Shaping a nanobody against a DUF3617 family protein

Our starting design is a nanobody of 121 residues, and modelling cannot place it with confidence on its target, a DUF3617 family protein from Erythrobacteraceae. Every structure and binding effect here is computed, not measured.

Target sequence: MVRERAVRLAFAAAAAFFAMSWPVAAQAPELAMLDQLDKGNWQLRLRTDGSQRSICVRTGRELIQIRHRQSGCSHFVVQDEPNEVTVQYTCRGDGYGRTTIRREGNALVQIRSQGIQGGAPFSLEGEARRTGAC

Starting nanobody: QVQLQESGGGLVQAGGSLRLSCAASGTISRILFMGWYRQAPGKEREFVAAILSDGFFFYADSVKGRFTISRDNAKNTVYLQMNSLKPEDTAVYYCAVLVRGPGTPKQKFYWGQGTQVTVSS

In silico complex, binder last:
């Protein structure tokens, strides 16, 4: 048996070098798809109950918490792709949600959001479209 | 027009395990949500765990790491595996299902009758 101490160390070092060589310098900003959305007033039309409402979009993140309208909720990115993002959020004391936003254009998205608010489940589907300035 | 059949509750010593089952039957077009709530004596009903139609799941902080929710889609059945049970888990456990009817955006929430879970110290 060759005492391959250097080989074993080289193998472990190679594994470490592989992990260290992972390209992170070219990472896009988190949720970059939402940054691409046109700023302004958007009309959200919910297919689930036929309701509509206006949302002033400045960063795109306003479309994440469509049921939980309070601030201070934590967000966890589940999916972050060029045309589709999914964010799970938690509002301590009032539940949580999981929202998927699919971009069909910079002024048009499809939104699905499911979760719990105040102990009650919700499941929303709808379309948001930019209609003008806030 | 949706019926929920719960089973699996009972008396167990602290540290023990139970598995709850809830089978949904009847006129079911699309299940959006299947989950579990519980109500301890003198307390409000609280959320425990749920599984969504796309397979994602949520747990209350108090049960994470101890409880596991799962679903059998062919049987429209949701399970709650409860491990490392504590006396504070003592409650009536309710199955809950959110269903969307055929050809409509309307949604209806159905409750089970509840199954007692008692954890002795």
């Amino acid at each position: 048996m060759v005492r391959e101490r250097a080989v074993r160390l080289a193998f472990a070092a190679a594994a470490a070098f592989f992990a260290m060589s992972w390209p992170v310098a070219a990472q896009a900003p988190e949720l970059a798809m939402l940054d691409q959305l046109d700023k302004g007033n958007w009309q959200l039309r919910l297919r689930t109950d036929g309701s509509q409402r206006s949302i002033c979009v400045r960063t795109g993140r306003e479309l994440i918490q469509i049921r939980h309208r309070q601030s201070g909720c934590s967000h966890f990115v589940v999916q972050d792709e060029p045309n589709e993002v999914t964010v799970q959020y938690t509002c301590r004391g009032d539940g949580y949600g999981r929202t998927t936003i699919r971009r069909e254009g910079n002024a048009l998205v499809q939104i699905r959001s499911q979760g719990i608010q105040g102990g009650a489940p919700f499941s929303l589907e709808g379309e948001a479209r930019r209609t003008g300035a806030c | 027009q949706v019926q929920l059949q719960e089973s699996g509750g009972g008396l167990v010593q602290a540290g023990g395990s139970l598995r709850l089952s809830c089978a949904a039957s009847g006129t079911i077009s699309r299940i959006l949500f299947m989950g579990w709530y519980r109500q301890a004596p003198g307390k409000e009903r609280e959320f425990v765990a749920a599984i969504l139609s796309d397979g994602f799941f949520f747990y209350a902080d108090s049960v994470k790491g101890r409880f596991t929710i799962s679903r059998d889609n062919a049987k429209n059945t949701v399970y709650l595996q409860m491990n490392s049970l504590k006396p504070e888990d003592t409650a009536v456990y309710y199955c809950a299902v959110l269903v969307r009817g055929p050809g409509t955006p309307k949604q209806k929430f159905y409750w089970g009758q509840g199954t007692q879970v008692t954890v002795s110290s």

Residues are numbered sequentially along each chain, not by an antibody scheme. Each mutant makes one replacement in the incumbent, the best design so far, and is compared with it.

Q: Is predicted binding diminished when the nanobody's Leu52, in CDR2, goes to Thr?

A: No, it is greatly enhanced. With leucine there is no reliable pose to inspect. With threonine the nanobody settles, and Thr52 both hydrogen-bonds to the target's Gln114 and rests against it. A small hydroxyl-bearing side chain plausibly suits that polar amide better than a bulky hydrocarbon does. This mutant becomes the incumbent.

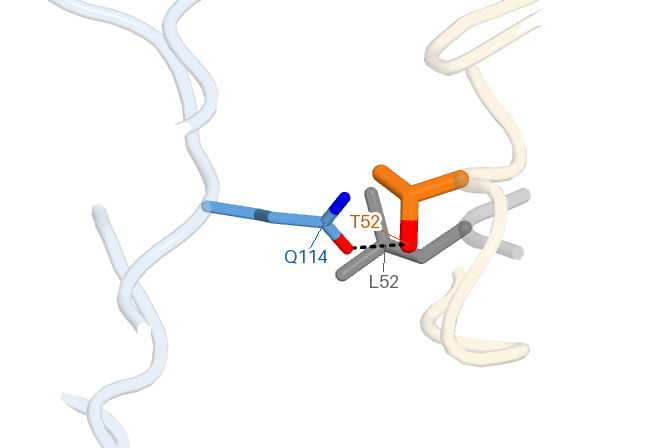
Leu52 to Thr beside the target's Gln114, with the old side chain in gray, the new one in orange and target residues in blue. Throughout, dashed lines are the polar contacts of just the one model drawn; the description keeps to bonds found in a majority of the models.

Q: Is modelled binding gained or reduced with Phe109 to Ala, in CDR3?

A: Reduced, and heavily. The phenylalanine lies against the target's Pro121, whose ring offers a nonpolar surface. With alanine, the complex no longer takes a dependable pose. A lone methyl group is probably too little to cover the proline. Phe109 stays.

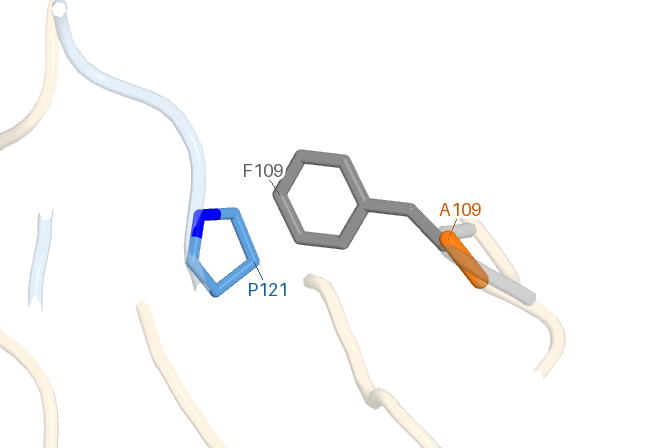
Phe109 to Ala, shown with the target's Pro121.

Q: Does predicted binding rise after Leu98 to Asn, also in CDR3?

A: No, it falls steeply. Leu98 is another partner of the target's Pro121, and the asparagine mutant cannot be placed with confidence. Asparagine is nearly leucine's size, but its polar amide is likely a poor substitute for leucine's hydrophobic tip. The incumbent stands.

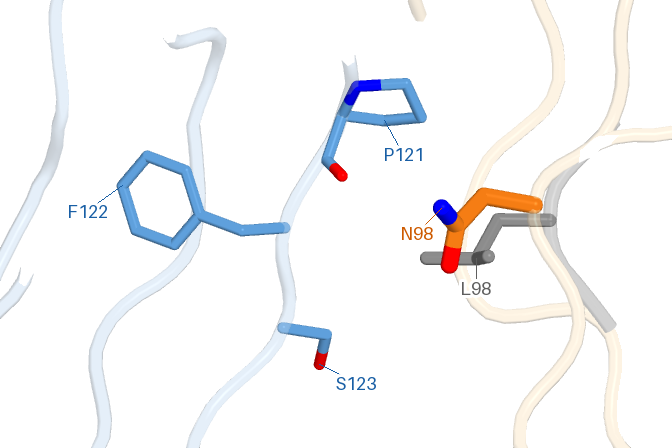
Leu98 to Asn, laid onto the earlier design's pose, with the target's Pro121, Phe122 and Ser123.

Q: What is the computed consequence of Phe109 to Ile?

A: Essentially unaltered binding. Isoleucine meets the target's Pro121 as phenylalanine does, and the nanobody's Pro105 picks up a contact with the target's Thr48. Position 109 apparently needs some hydrophobic bulk, but not an aromatic ring. With no clear gain, Phe109 is kept.

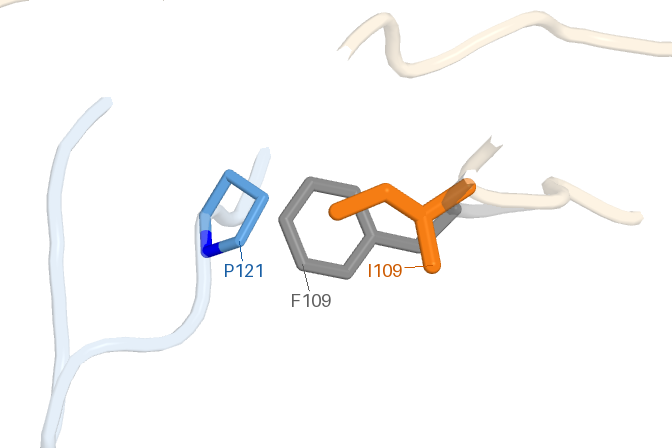
Phe109 to Ile, shown with the target's Pro121.

Q: Is binding expected to diminish with Phe33 to Ile, in CDR1?

A: No, it is enhanced. Phenylalanine touches the target's Ile116 and Pro121, whereas isoleucine keeps only Pro121. Elsewhere, the nanobody's Phe58 gains contact with the target's Gln88, while its Asp54 loses both a backbone hydrogen bond and packing with the target's Gln114. The smaller side chain may let the nanobody seat differently, though these mixed changes do not clearly explain the gain. Ile33 joins the incumbent.

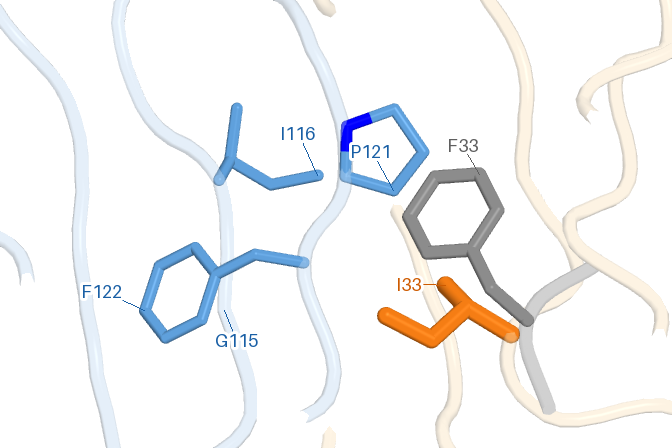
Phe33 to Ile, with the target's Gly115, Ile116, Pro121 and Phe122.

Q: Is predicted binding gained or reduced with Phe109 to Val?

A: Neither; it is about the same. Valine still reaches the target's Pro121. Set beside alanine and isoleucine, this suggests that a short, branched hydrophobic side chain is enough here. The incumbent retains its phenylalanine.

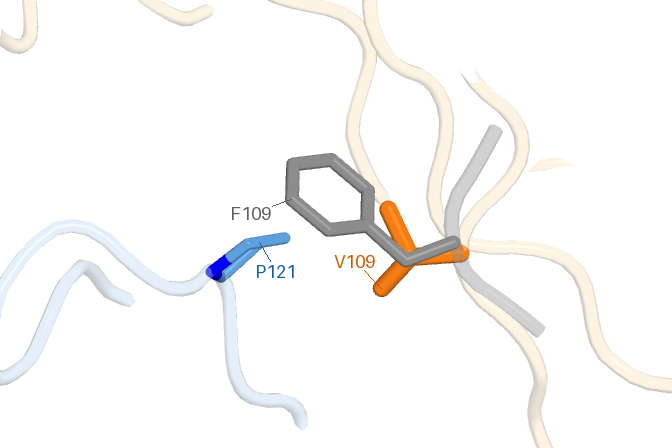
Phe109 to Val, shown with the target's Pro121.

Q: Does modelled binding rise after Ser53 to Asp, in CDR2?

A: Yes, it rises. Serine hydrogen-bonds to the target's Gln114, and so does aspartate, so the contacts alone do not account for the difference. A carboxylate may be the better acceptor for the glutamine's amide, and negative charge may suit a face that carries the target's Arg98 and Arg112. Asp53 is carried forward.

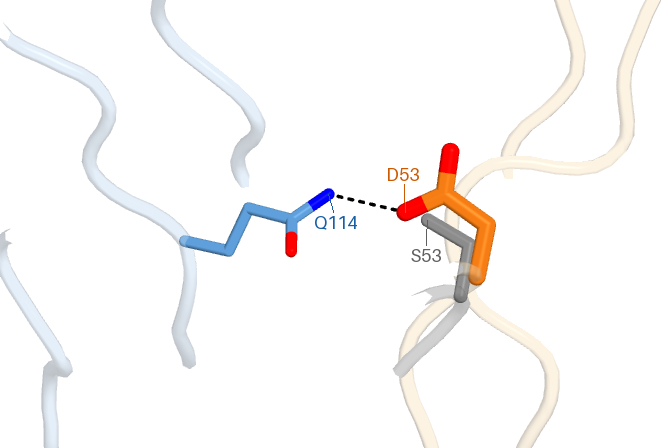
Ser53 to Asp, shown with the target's Gln114.

Q: What does Phe58 to Ala, in CDR2, mean for predicted binding?

A: Sharply reduced binding. The ring of Phe58 spreads across the target's Tyr96, Gly97, Arg98, Gln114 and Gly115, and the alanine mutant finds no convincing pose. Glycines have no side chain, so they leave a shallow patch on these strands that a flat ring can cover and a methyl presumably cannot. Phe58 stays.

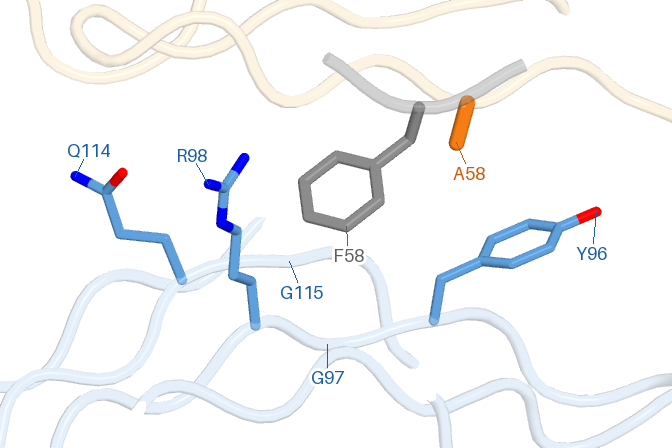
Phe58 to Ala, with the target's Tyr96, Gly97, Arg98, Gln114 and Gly115.

Q: Is computed binding diminished in the Leu98 to Val mutant?

A: Yes, greatly. In the present incumbent, Leu98 touches the target's Pro121 and Phe122, but the shorter valine reaches only Pro121. The target's Arg112 also gains a salt bridge with the nanobody's Asp53 and comes close to the like charge of its Arg30. Being hydrophobic seems insufficient at position 98; leucine's reach probably matters too. We keep Leu98.

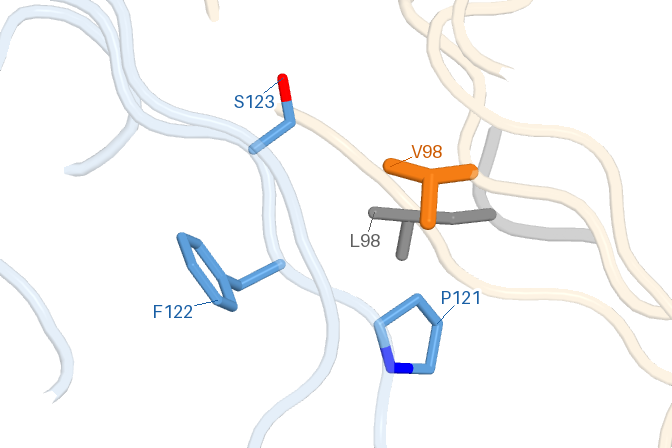
Leu98 to Val, with the target's Pro121, Phe122 and Ser123.

Q: Is binding predicted to be gained or reduced with Lys106 to Pro, in CDR3?

A: Reduced. The lysine has no lasting contact with the target. Proline grazes the target's loop residues Thr48 and Asp49, and the nanobody's Gln107 comes to rest on Thr48. These added contacts do not explain a loss; perhaps proline's rigid ring constrains CDR3 unfavorably. The replacement is dropped.

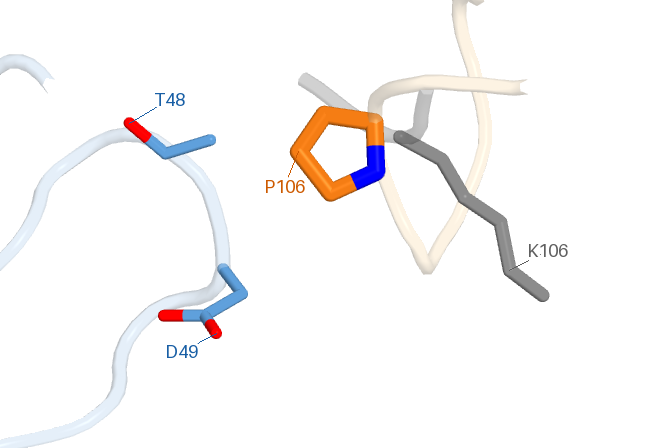
Lys106 to Pro, with the target's Thr48 and Asp49.

Q: Does computed binding rise after Leu98 to Ser?

A: No, it falls a long way. Where leucine covers the target's Pro121 and Phe122, serine leaves the complex without a settled pose. Serine is both short and polar, so it appears to combine the shortcomings of valine and asparagine. Leu98 remains.

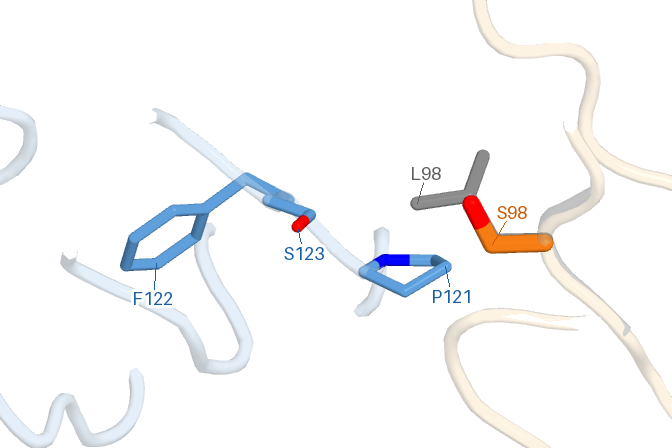
Leu98 to Ser, laid onto the earlier design's pose, with the target's Pro121, Phe122 and Ser123.

Q: How does Phe56 to Gly, in CDR2, bear on modelled binding?

A: It enhances it. Phenylalanine leans on the target's Arg98, whereas glycine only brushes it. Losing contact does not itself explain a gain, but removing the ring may relieve crowding around the arginine, or glycine's flexibility may ease the turn of CDR2. This mutant becomes the incumbent.

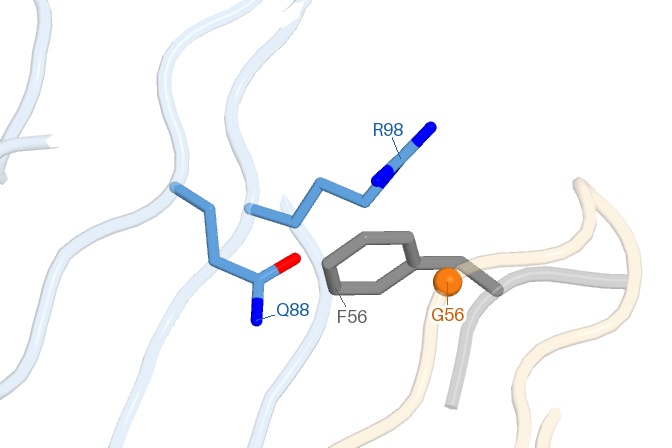
Phe56 to Gly, with the target's Gln88 and Arg98.

Q: Is predicted binding diminished with Leu32 to Val, in CDR1?

A: Yes, diminished. Leucine sits against the target's Ser123, while valine makes only glancing contact with Ser123 and Gln114. The nanobody's Gln107 also loses its hydrogen bond to the backbone of Ser123. Leucine's extra length likely helps hold this edge of the interface together, and it stays.

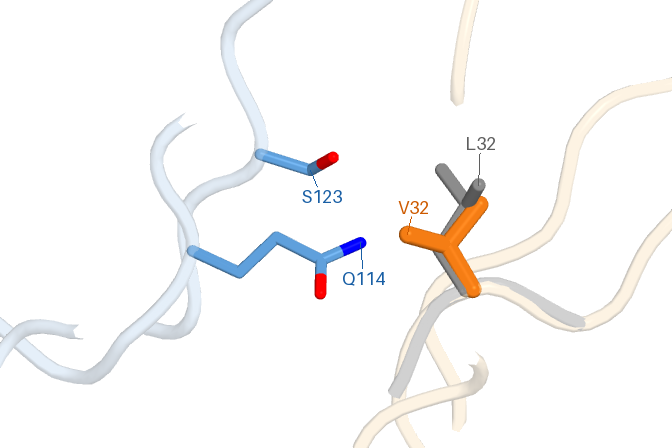
Leu32 to Val, with the target's Gln114 and Ser123.

Q: Is computed binding gained or reduced with Ala50 to Phe, in CDR2?

A: Reduced. Alanine scarcely reaches the target's Ile116. Phenylalanine presses against both Ile116 and Pro121, but the nanobody's Ile33 loses its own contact with Pro121. The ring seems to crowd out a neighbor that already serves this patch. Ala50 is kept.

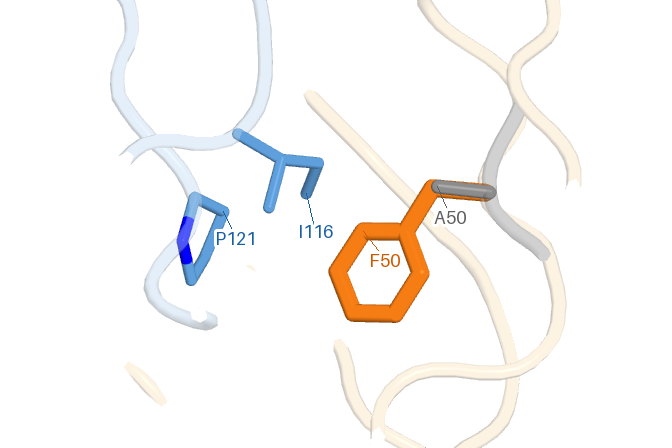
Ala50 to Phe, with the target's Ile116 and Pro121.

Q: Is binding expected to rise after Arg30 to Gly, in CDR1?

A: No, it stays about flat. Arg30 lies near the target's Arg112, positive beside positive, and glycine makes no persistent contact. Removing that pairing brings no clear benefit, perhaps because the flexible arginines repel only weakly. The incumbent is unchanged.

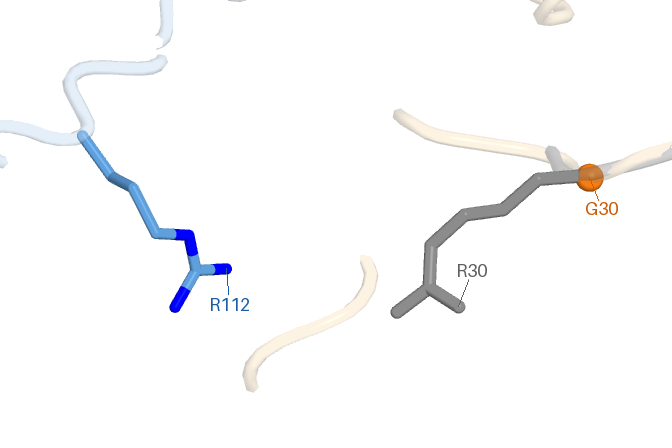
Arg30 to Gly, shown with the target's Arg112.

The best design overall therefore carries Leu52 to Thr, Phe33 to Ile, Ser53 to Asp and Phe56 to Gly. Its predicted binding is far better than the start's, and its interface is modelled with confidence.

Final nanobody: QVQLQESGGGLVQAGGSLRLSCAASGTISRILIMGWYRQAPGKEREFVAAITDDGGFFYADSVKGRFTISRDNAKNTVYLQMNSLKPEDTAVYYCAVLVRGPGTPKQKFYWGQGTQVTVSS

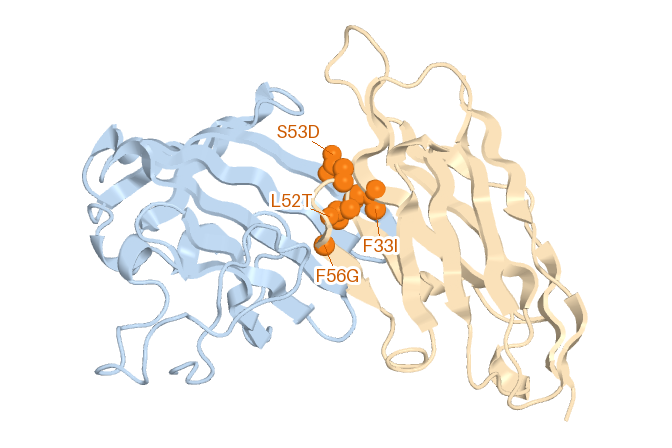
The whole final complex, with the target in pale blue, the nanobody in pale orange and the side chains that differ from the start as orange spheres.

So what does this target want? The predictions favor hydrophobic cover for its Pro121, supplied by the nanobody's Ile33, Leu98 and Phe109. Position 98 is demanding, with leucine also reaching the target's Phe122, while position 109 accepts Phe, Ile or Val. They also favor the broad ring of Phe58 over the target's strand from Tyr96 to Arg98, and the length of Leu32 beside its Ser123.

Around the target's Gln114 and arginines, the predictions favor compact polar or acidic side chains, with glycine at nanobody position 56. In the final model Thr52 rests on Gln114, Asp53 hydrogen-bonds to Gln114 and forms a salt bridge with Arg112, and Asp54 forms one with Arg98. Further support, untested by replacement, comes from framework Tyr37 at the target's Gly119, framework Phe47 at its Tyr96 and Ile116, backbone hydrogen bonds from Phe57 and Tyr59 to its Gln88 and Tyr96, and Gln107 at its Ser123.

On the nanobody, the predictions argue against alanine at 58 or 109, short or polar side chains at 98, valine at 32, leucine at 52, proline at 106, and phenylalanine at 33, 50 or 56.